# Swapping side chains in a minibinder against elongation factor Ts

The target is elongation factor Ts from the Bacteroidota/Chlorobiota group, possibly a single domain of it.

Target sequence: MHPGNKLASLVGFNLSSVDNIEDIGKNIAMQIAAMNPLGLNEADITQDIIDKEVEIGKDLARQEGKPEEMLEKIAMGRLKKFFKENTLINQTYIKDSKKTVMQYLKDANTDLRIGSFKRVSLG

Starting minibinder: SNMSIDEKLKRILKRIANGGYGSEESRKEIKKDLKKVAKQFLKEVKEVPGSAVAIVVDVDDDDDDDESFLPIVMSVRKQ

All structures and binding outcomes here are computed predictions, with no measured affinities behind them.

## Round 1: Ile5Leu and Val56Thr

Swapping the binder's Ile5 for Leu and Val56 for Thr is expected to reduce affinity. In the first helix, Leu5 still rests against target Lys118. In the first strand, Thr56 keeps the backbone hydrogen bond to target Ser9, but where valine touched the target's Lys26, Ala29 and Met30, threonine retains only Ala29. A hydroxyl may suit this largely nonpolar patch less than a methyl does. The starting design remains the current lead.

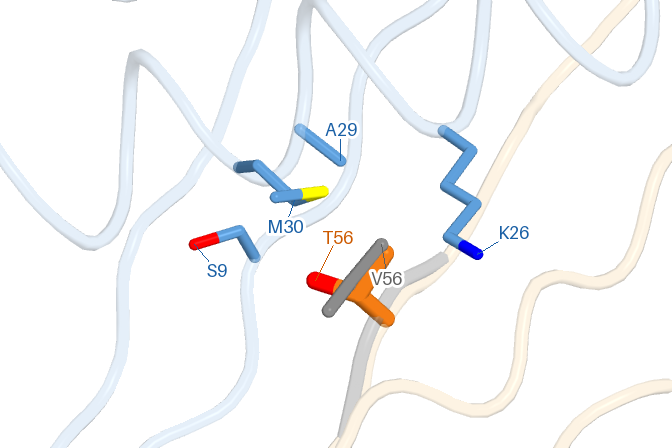
Val56Thr beside target Ser9, Lys26, Ala29 and Met30, with the old side chain gray, the new one orange and target residues blue. Dashes in these pictures mark polar contacts in a single prediction; the text goes by what most predictions agree on, which may be fewer bonds.

## Round 2: Leu9Glu, Ile16Ala and Ala52Val

With Leu9Glu, Ile16Ala and Ala52Val, predicted binding is weaker. Leu9 lay against the target's Ala8 and Val120, a poor setting for a charge, and Glu9 finds no lasting partner. Ala16 gives up a faint contact with target Lys6, while Val52 loses the backbone hydrogen bond to target Phe13. The whole binder shifts, making the causes hard to separate, and the swaps are dropped.

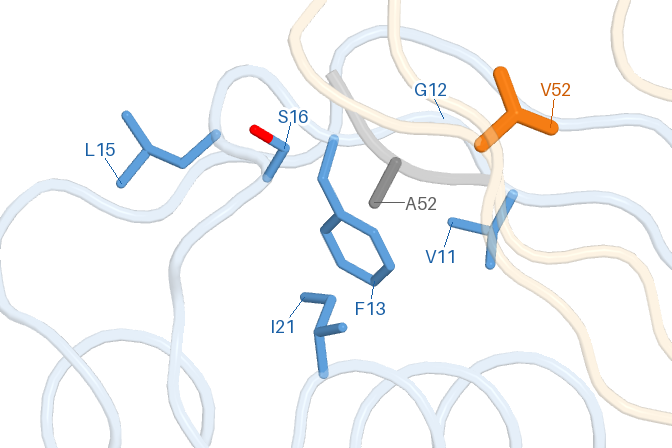
Ala52Val near target Val11, Gly12, Phe13 and Ser16.

## Round 3: Leu13Phe and Ile55Leu

Leu13Phe with Ile55Leu is expected to reduce affinity sharply. From the first helix, Leu13 nestles between the target's Lys6–Ala8 and Val120–Leu122 stretches. Phe13 loses target Val120 and Ser121, suggesting that a rigid ring fits poorly there. Leu55 touches target Leu10 as isoleucine did. Neither swap is kept.

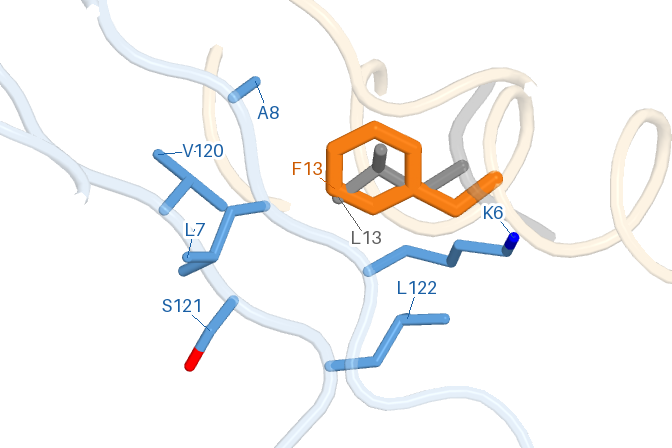
Leu13Phe among target Lys6, Leu7, Ala8, Val120, Ser121 and Leu122.

## Round 4: Glu47Gln, Gly50Ala and Ala52Met

Predicted binding is essentially unchanged by Glu47Gln, Gly50Ala and Ala52Met. Gln47, in a loop, merely grazes target Gly115. Ala50 loses glycine's hydrogen bonds to target Ser16, but Met52 preserves the backbone bond to target Phe13 and extends to the target's Ile21 and Glu22. Gain and loss may cancel, and the current lead stands.

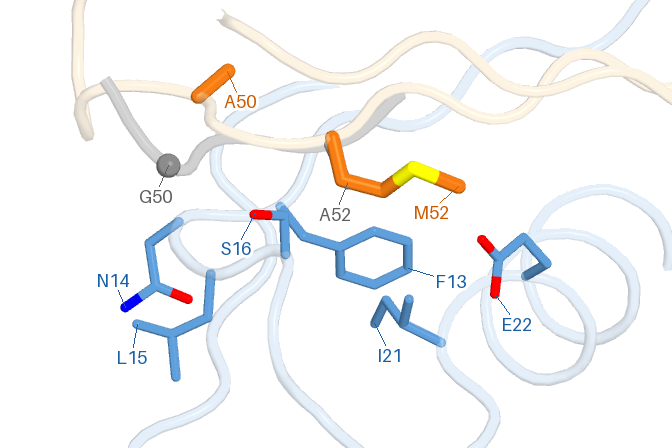
Ala52Met and Gly50Ala with target Phe13, Ser16, Ile21 and Glu22.

## Round 5: Leu13Met, Lys14Glu and Ala52Ser

Leu13Met, Lys14Glu and Ala52Ser leave expected affinity about where it was. Flexible, nonpolar Met13 reproduces the leucine contacts that phenylalanine could not. Glu14 still leans on target Leu122 despite the reversed charge, and Ser52 adds a hydrogen bond to the backbone of target Leu15. The set is tolerated but not adopted.

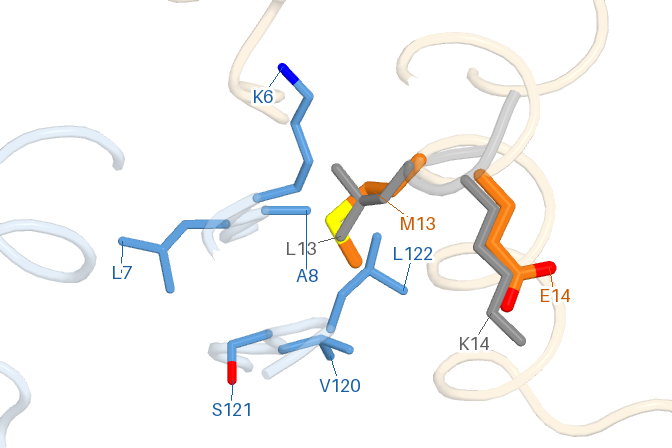
Leu13Met and Lys14Glu beside target Lys6, Ala8, Val120 and Leu122.

## Round 6: Gly50Arg, Val56Lys and Asp60Lys

Predicted binding weakens with Gly50Arg, Val56Lys and Asp60Lys. Arg50 forfeits the hydrogen bonds to target Ser16. Lys56 brings a charge to the target's Ala29 and Met30 and loses target Lys26. In the loop, Lys60 trades a salt bridge with target Lys6 for a backbone hydrogen bond. Added positive charge near target lysines is plausibly unfavorable, and all three are discarded.

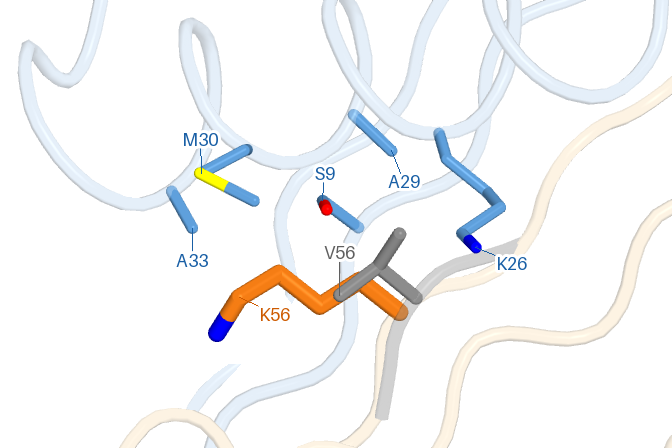
Val56Lys facing target Lys26, Ala29 and Met30.

## Round 7: Leu13Trp and Ala54Ser

Combining Leu13Trp and Ala54Ser makes predicted binding much weaker. Of leucine's partners, Trp13 keeps only the target's Lys6 and Leu122, again suggesting that rings cannot settle here. Ser54 retains alanine's backbone hydrogen bond to target Val11 and its contact with target Gly25, though its hydroxyl could carry an unseen burial cost. The current lead stays.

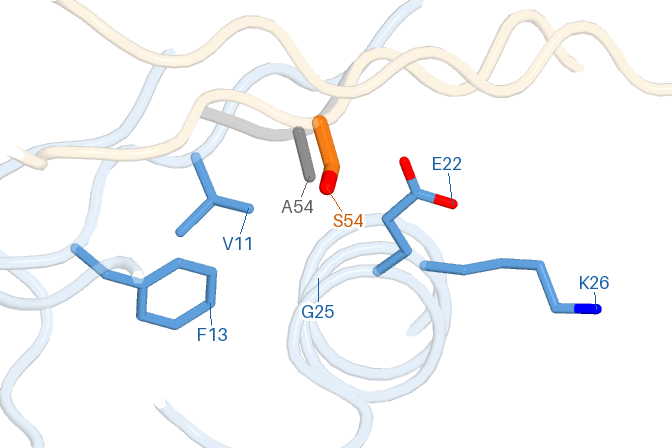
Ala54Ser near target Val11 and Gly25.

## Round 8: Ala17Leu and Ala54Glu

A large drop in affinity is expected from Ala17Leu and Ala54Glu. Leu17, in the first helix, touches target Lys6 just as alanine did. Glu54 presses a carboxylate against the target's Gly25 and Glu22, where burial and like-charge repulsion could both hurt. Nearby, binder Val56 loses target Met30. The pair is set aside.

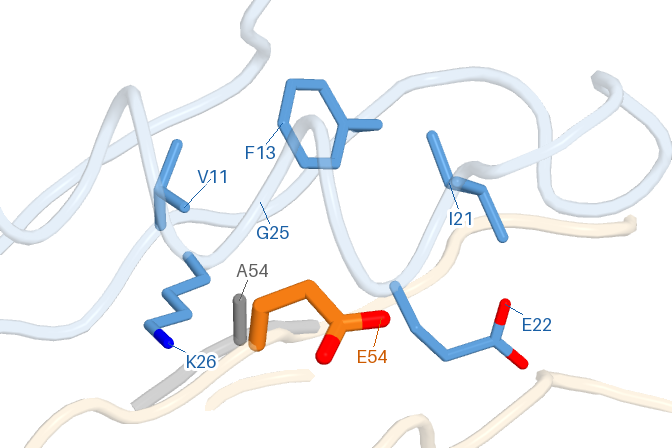
Ala54Glu alongside target Val11, Glu22 and Gly25.

## Round 9: Phe41Leu and Phe69Leu

Phe41Leu and Phe69Leu together give weaker predicted binding. In the second helix, Phe41 spanned the target's Leu10, Gly12 and Ser116, whereas Leu41 covers target Leu10 and Val11. In the second strand, Leu69 no longer reaches target Met30, which binder Val56 also loses. Uncovering that methionine may contribute, as may the broken salt bridge from binder Asp6 to target Lys118. Both phenylalanines stay.

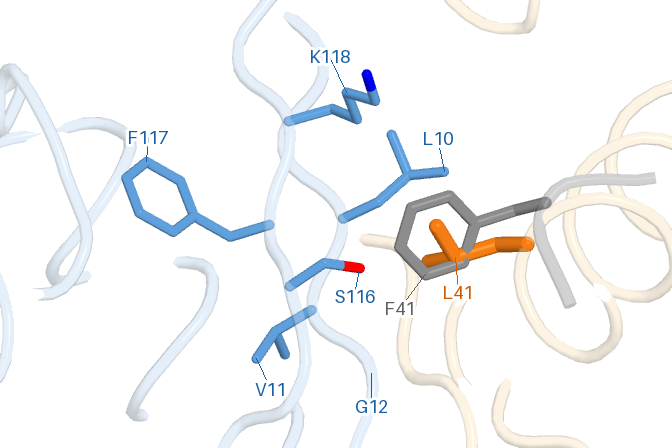
Phe41Leu over target Leu10, Val11, Gly12 and Ser116.

## Round 10: Ala54Ile, Asp58Trp and Phe69Ile

Ala54Ile, Asp58Trp and Phe69Ile have little net effect on predicted binding. Ile54 meets the same target residues as glutamate did, hinting that charge mattered more than size. Ile69 loses target Met30, but Trp58 spreads over the target's Leu7, Ala29, Met30 and Ala33, perhaps compensating. The salt bridge from binder Asp60 to target Lys6 disappears. Nothing is carried forward.

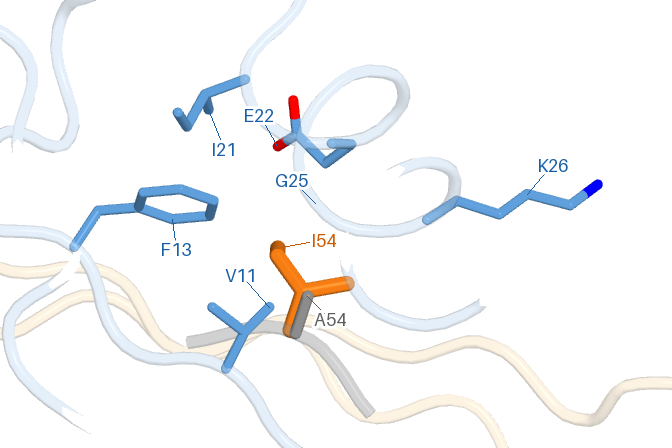
Ala54Ile next to target Val11, Glu22 and Gly25.

## Round 11: Asp6Glu and Asp66Glu

Asp6Glu and Asp66Glu are expected to enhance affinity. Each lengthens an acidic side chain by one carbon. Glu6 keeps the salt bridge to target Lys118 and now packs against it too. In the loop, Asp66 had no regular partner, whereas Glu66 lies against the target's Lys26 and Met30 and forms salt bridges with target Lys26 and Lys95. The binder's Asp58 and Asp61 also replace Asp60 in pairing with target Lys6. Longer reach toward lysines is a plausible explanation, though neither swap is tested alone. This design becomes the current lead.

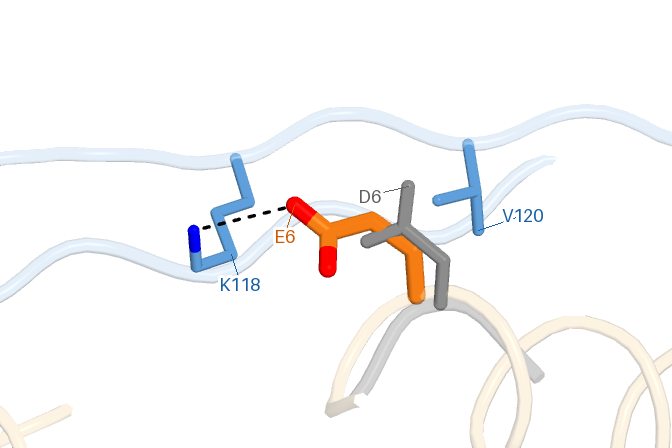
Asp6Glu with target Lys118 and Val120.

## Round 12: Glu6Met, Val53Leu and Val56Phe

Predicted binding is far weaker after Glu6Met, Val53Leu and Val56Phe. Met6 preserves the packing but cannot form a salt bridge with target Lys118. Leu53 still touches target Leu10. Phe56 exchanges the target's Lys26 and Met30 for Ala33, and binder Asp58 loses target Lys6, so the ring may be displacing its neighbors. The round 11 design remains the current lead.

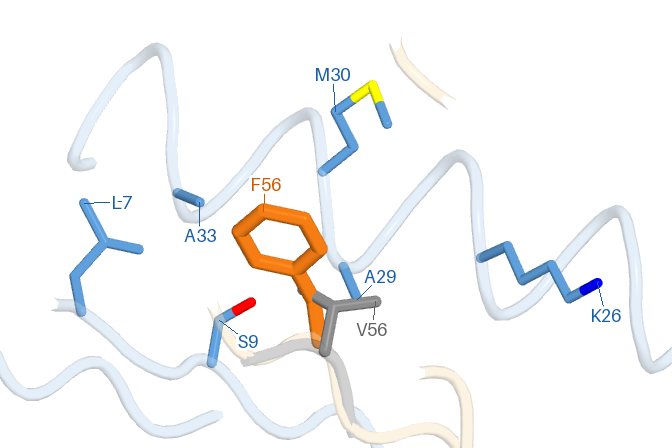
Val56Phe among target Lys26, Ala29, Met30 and Ala33.

## Round 13: Ile5Val and Asp61Phe

Introducing Ile5Val and Asp61Phe lowers expected affinity. The shorter Val5 only brushes target Lys118. Asp61 touched target Met1, hydrogen-bonded to the backbone of target His2 and paired with target Lys6, and Phe61 does none of this. Binder Asp58 also loses its salt bridge, so this loop probably needs a polar residue. The swaps are not kept.

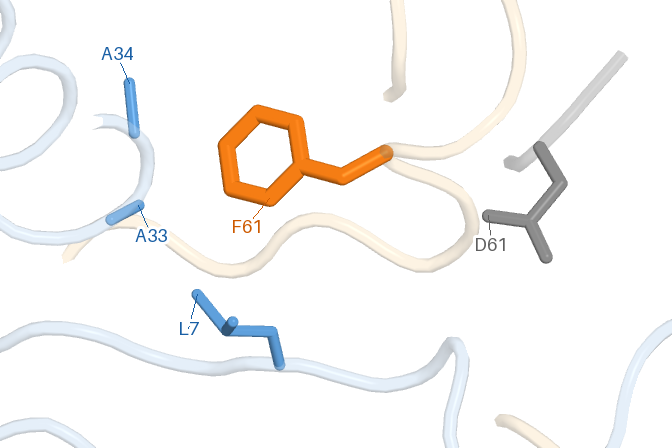
Asp61Phe near target Leu7, Ala33 and Ala34, with the old binder laid onto the new pose.

## Round 14: Phe41His, Asp61Asn and Val73Phe

With Phe41His, Asp61Asn and Val73Phe, predicted binding is stronger. His41 keeps target Leu10 but loses Gly12, and Asn61 replaces aspartate's contacts with a hydrogen bond to target Lys6. In the second strand, Phe73 adds target Ile21 to valine's contact with target Glu22. That extra nonpolar packing may help, but with binder Glu66 also losing its salt bridges, the contacts explain the gain only partly. All three swaps enter the current lead.

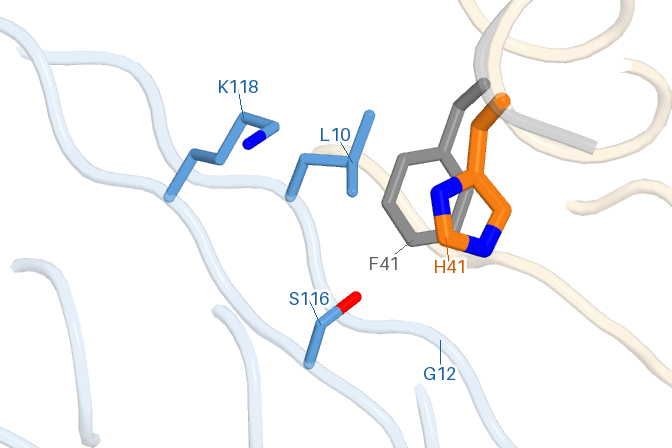
Phe41His beside target Leu10, Gly12, Ser116 and Lys118.

## Round 15: Ala17Lys and Ser51Val

Ala17Lys with Ser51Val is expected to reduce affinity greatly. Lys17 adds a contact with target Leu122 but puts a positive charge beside target Lys6. In the first strand, Ser51 only skimmed the target's Phe13–Ser16 segment, while Val51 packs there and gains a backbone hydrogen bond to target Phe13. Repulsion or crowding is possible, but these added contacts do not account for the loss. The current lead holds.

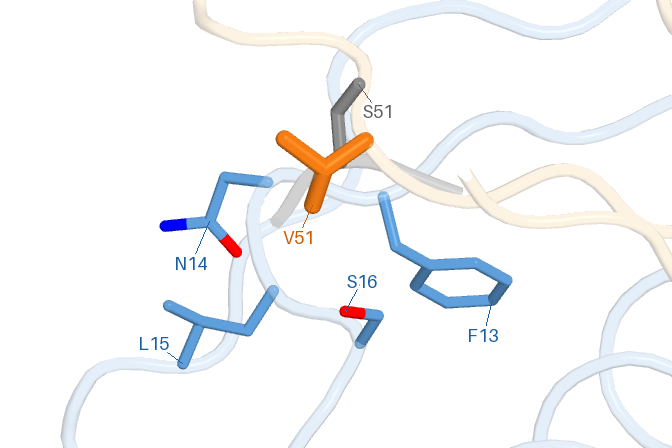
Ser51Val along target Phe13, Asn14, Leu15 and Ser16.

## Round 16: His41Phe, Gly50Val and Asn61Asp

His41Phe, Gly50Val and Asn61Asp yield much weaker predicted binding. Phe41 covers more target surface than histidine, while the restored Asp61 finds no stable partner. Val50 loses glycine's hydrogen bonds to target Ser16 and bonds to the backbone of target Phe13 instead, suggesting altered strand pairing. Because the other two swaps restore residues of an earlier lead, Val50 is a natural suspect, though it is not isolated. None is retained.

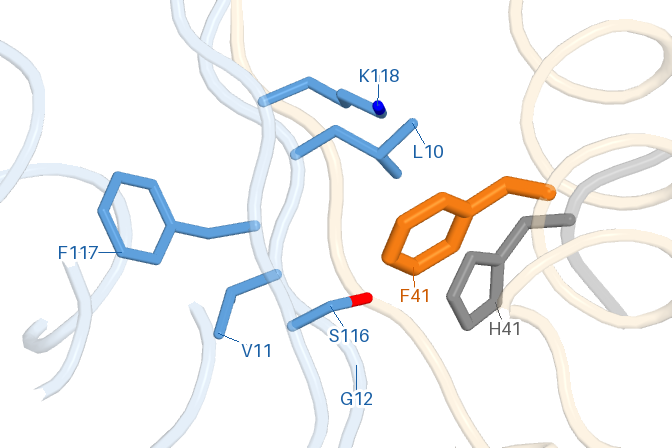
His41Phe over target Leu10, Val11, Gly12, Ser116 and Lys118.

## Round 17: Val48Lys and Ile55Ala

Expected affinity falls with Val48Lys and Ile55Ala. Loop position 48 has no persistent target contact either way. Ala55 still touches target Leu10 but offers much less nonpolar surface, and binder Val56 loses target Lys26. A new hydrogen bond from binder His41 to target Ser116 apparently fails to compensate, so the current lead is unchanged.

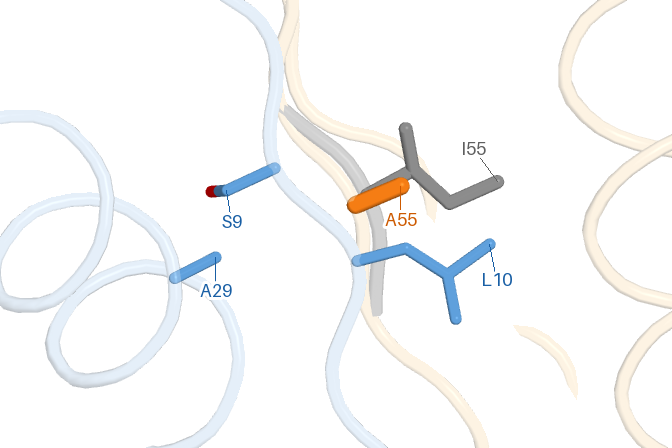
Ile55Ala near target Ser9, Leu10 and Ala29.

## Round 18: Ala17Lys, Ala54Ser and Ile55Ala

Predicted binding is weaker with Ala17Lys, Ala54Ser and Ile55Ala. Lys17 leaves target Lys6 for Leu122, and Ser54 keeps alanine's contacts. The surrounding changes repeat those of round 17, pointing to the shared Ala55 as their source. The loss is milder than in round 15, suggesting that Ser51Val contributed there. These swaps are also dropped.

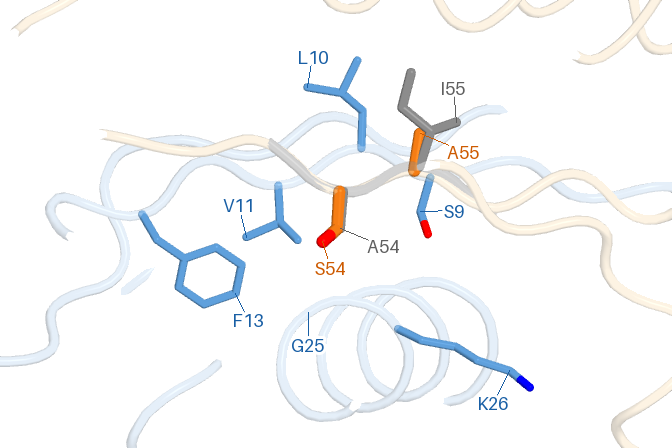
Ala54Ser and Ile55Ala with target Leu10, Val11, Gly25 and Lys26.

## The resulting design

The best design overall comes from round 14 and carries Asp6Glu, Phe41His, Asp61Asn, Asp66Glu and Val73Phe. Its predicted binding is far stronger than the starting design's, and its interface is modelled with confidence.

Final sequence: SNMSIEEKLKRILKRIANGGYGSEESRKEIKKDLKKVAKQHLKEVKEVPGSAVAIVVDVDNDDDDEESFLPIFMSVRKQ

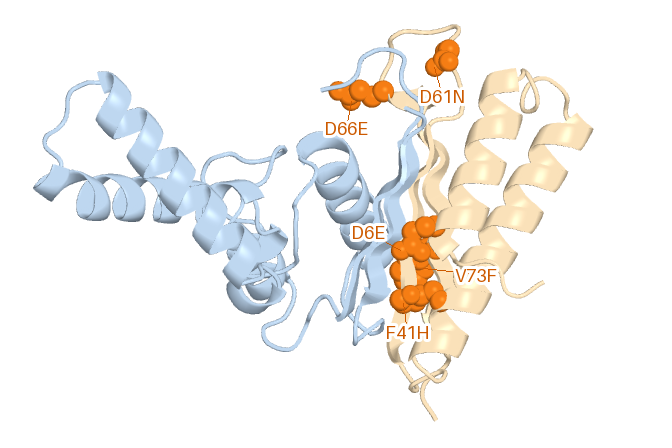
The whole final complex, with the target pale blue, the binder pale orange and side chains that differ from the start as orange spheres.

## What this target wants from a binder

The predictions favor a strand that pairs backbone to backbone with the target, joining binder positions 50, 52, 54, 56 and 58 to target Ser16, Phe13, Val11, Ser9 and Leu7. Glycine looks safest at 50, while 52 accepts alanine, serine or methionine. Alanine or isoleucine suits 54, isoleucine suits 55 and valine suits 56.

On the binder's first helix, they favor Ile5, Leu9, a small Ala17 and leucine or methionine at 13, covering the target surface around Ala8 and Val120. At the edges, the preferred design offers Glu6 to target Lys118, Asp58 and Asn61 to target Lys6, His41 to target Leu10, and Phe69 and Phe73 to target Met30 and Ile21. It also carries Glu66, although that residue's salt bridges do not persist.

The changes to avoid, judging from weaker predicted binding, are rings at binder positions 13, 56 or 61, charges at 9, 54 or 56, bulk at 50 and a trimmed side chain at 55. Each was tried alongside other swaps, so these preferences remain inferences.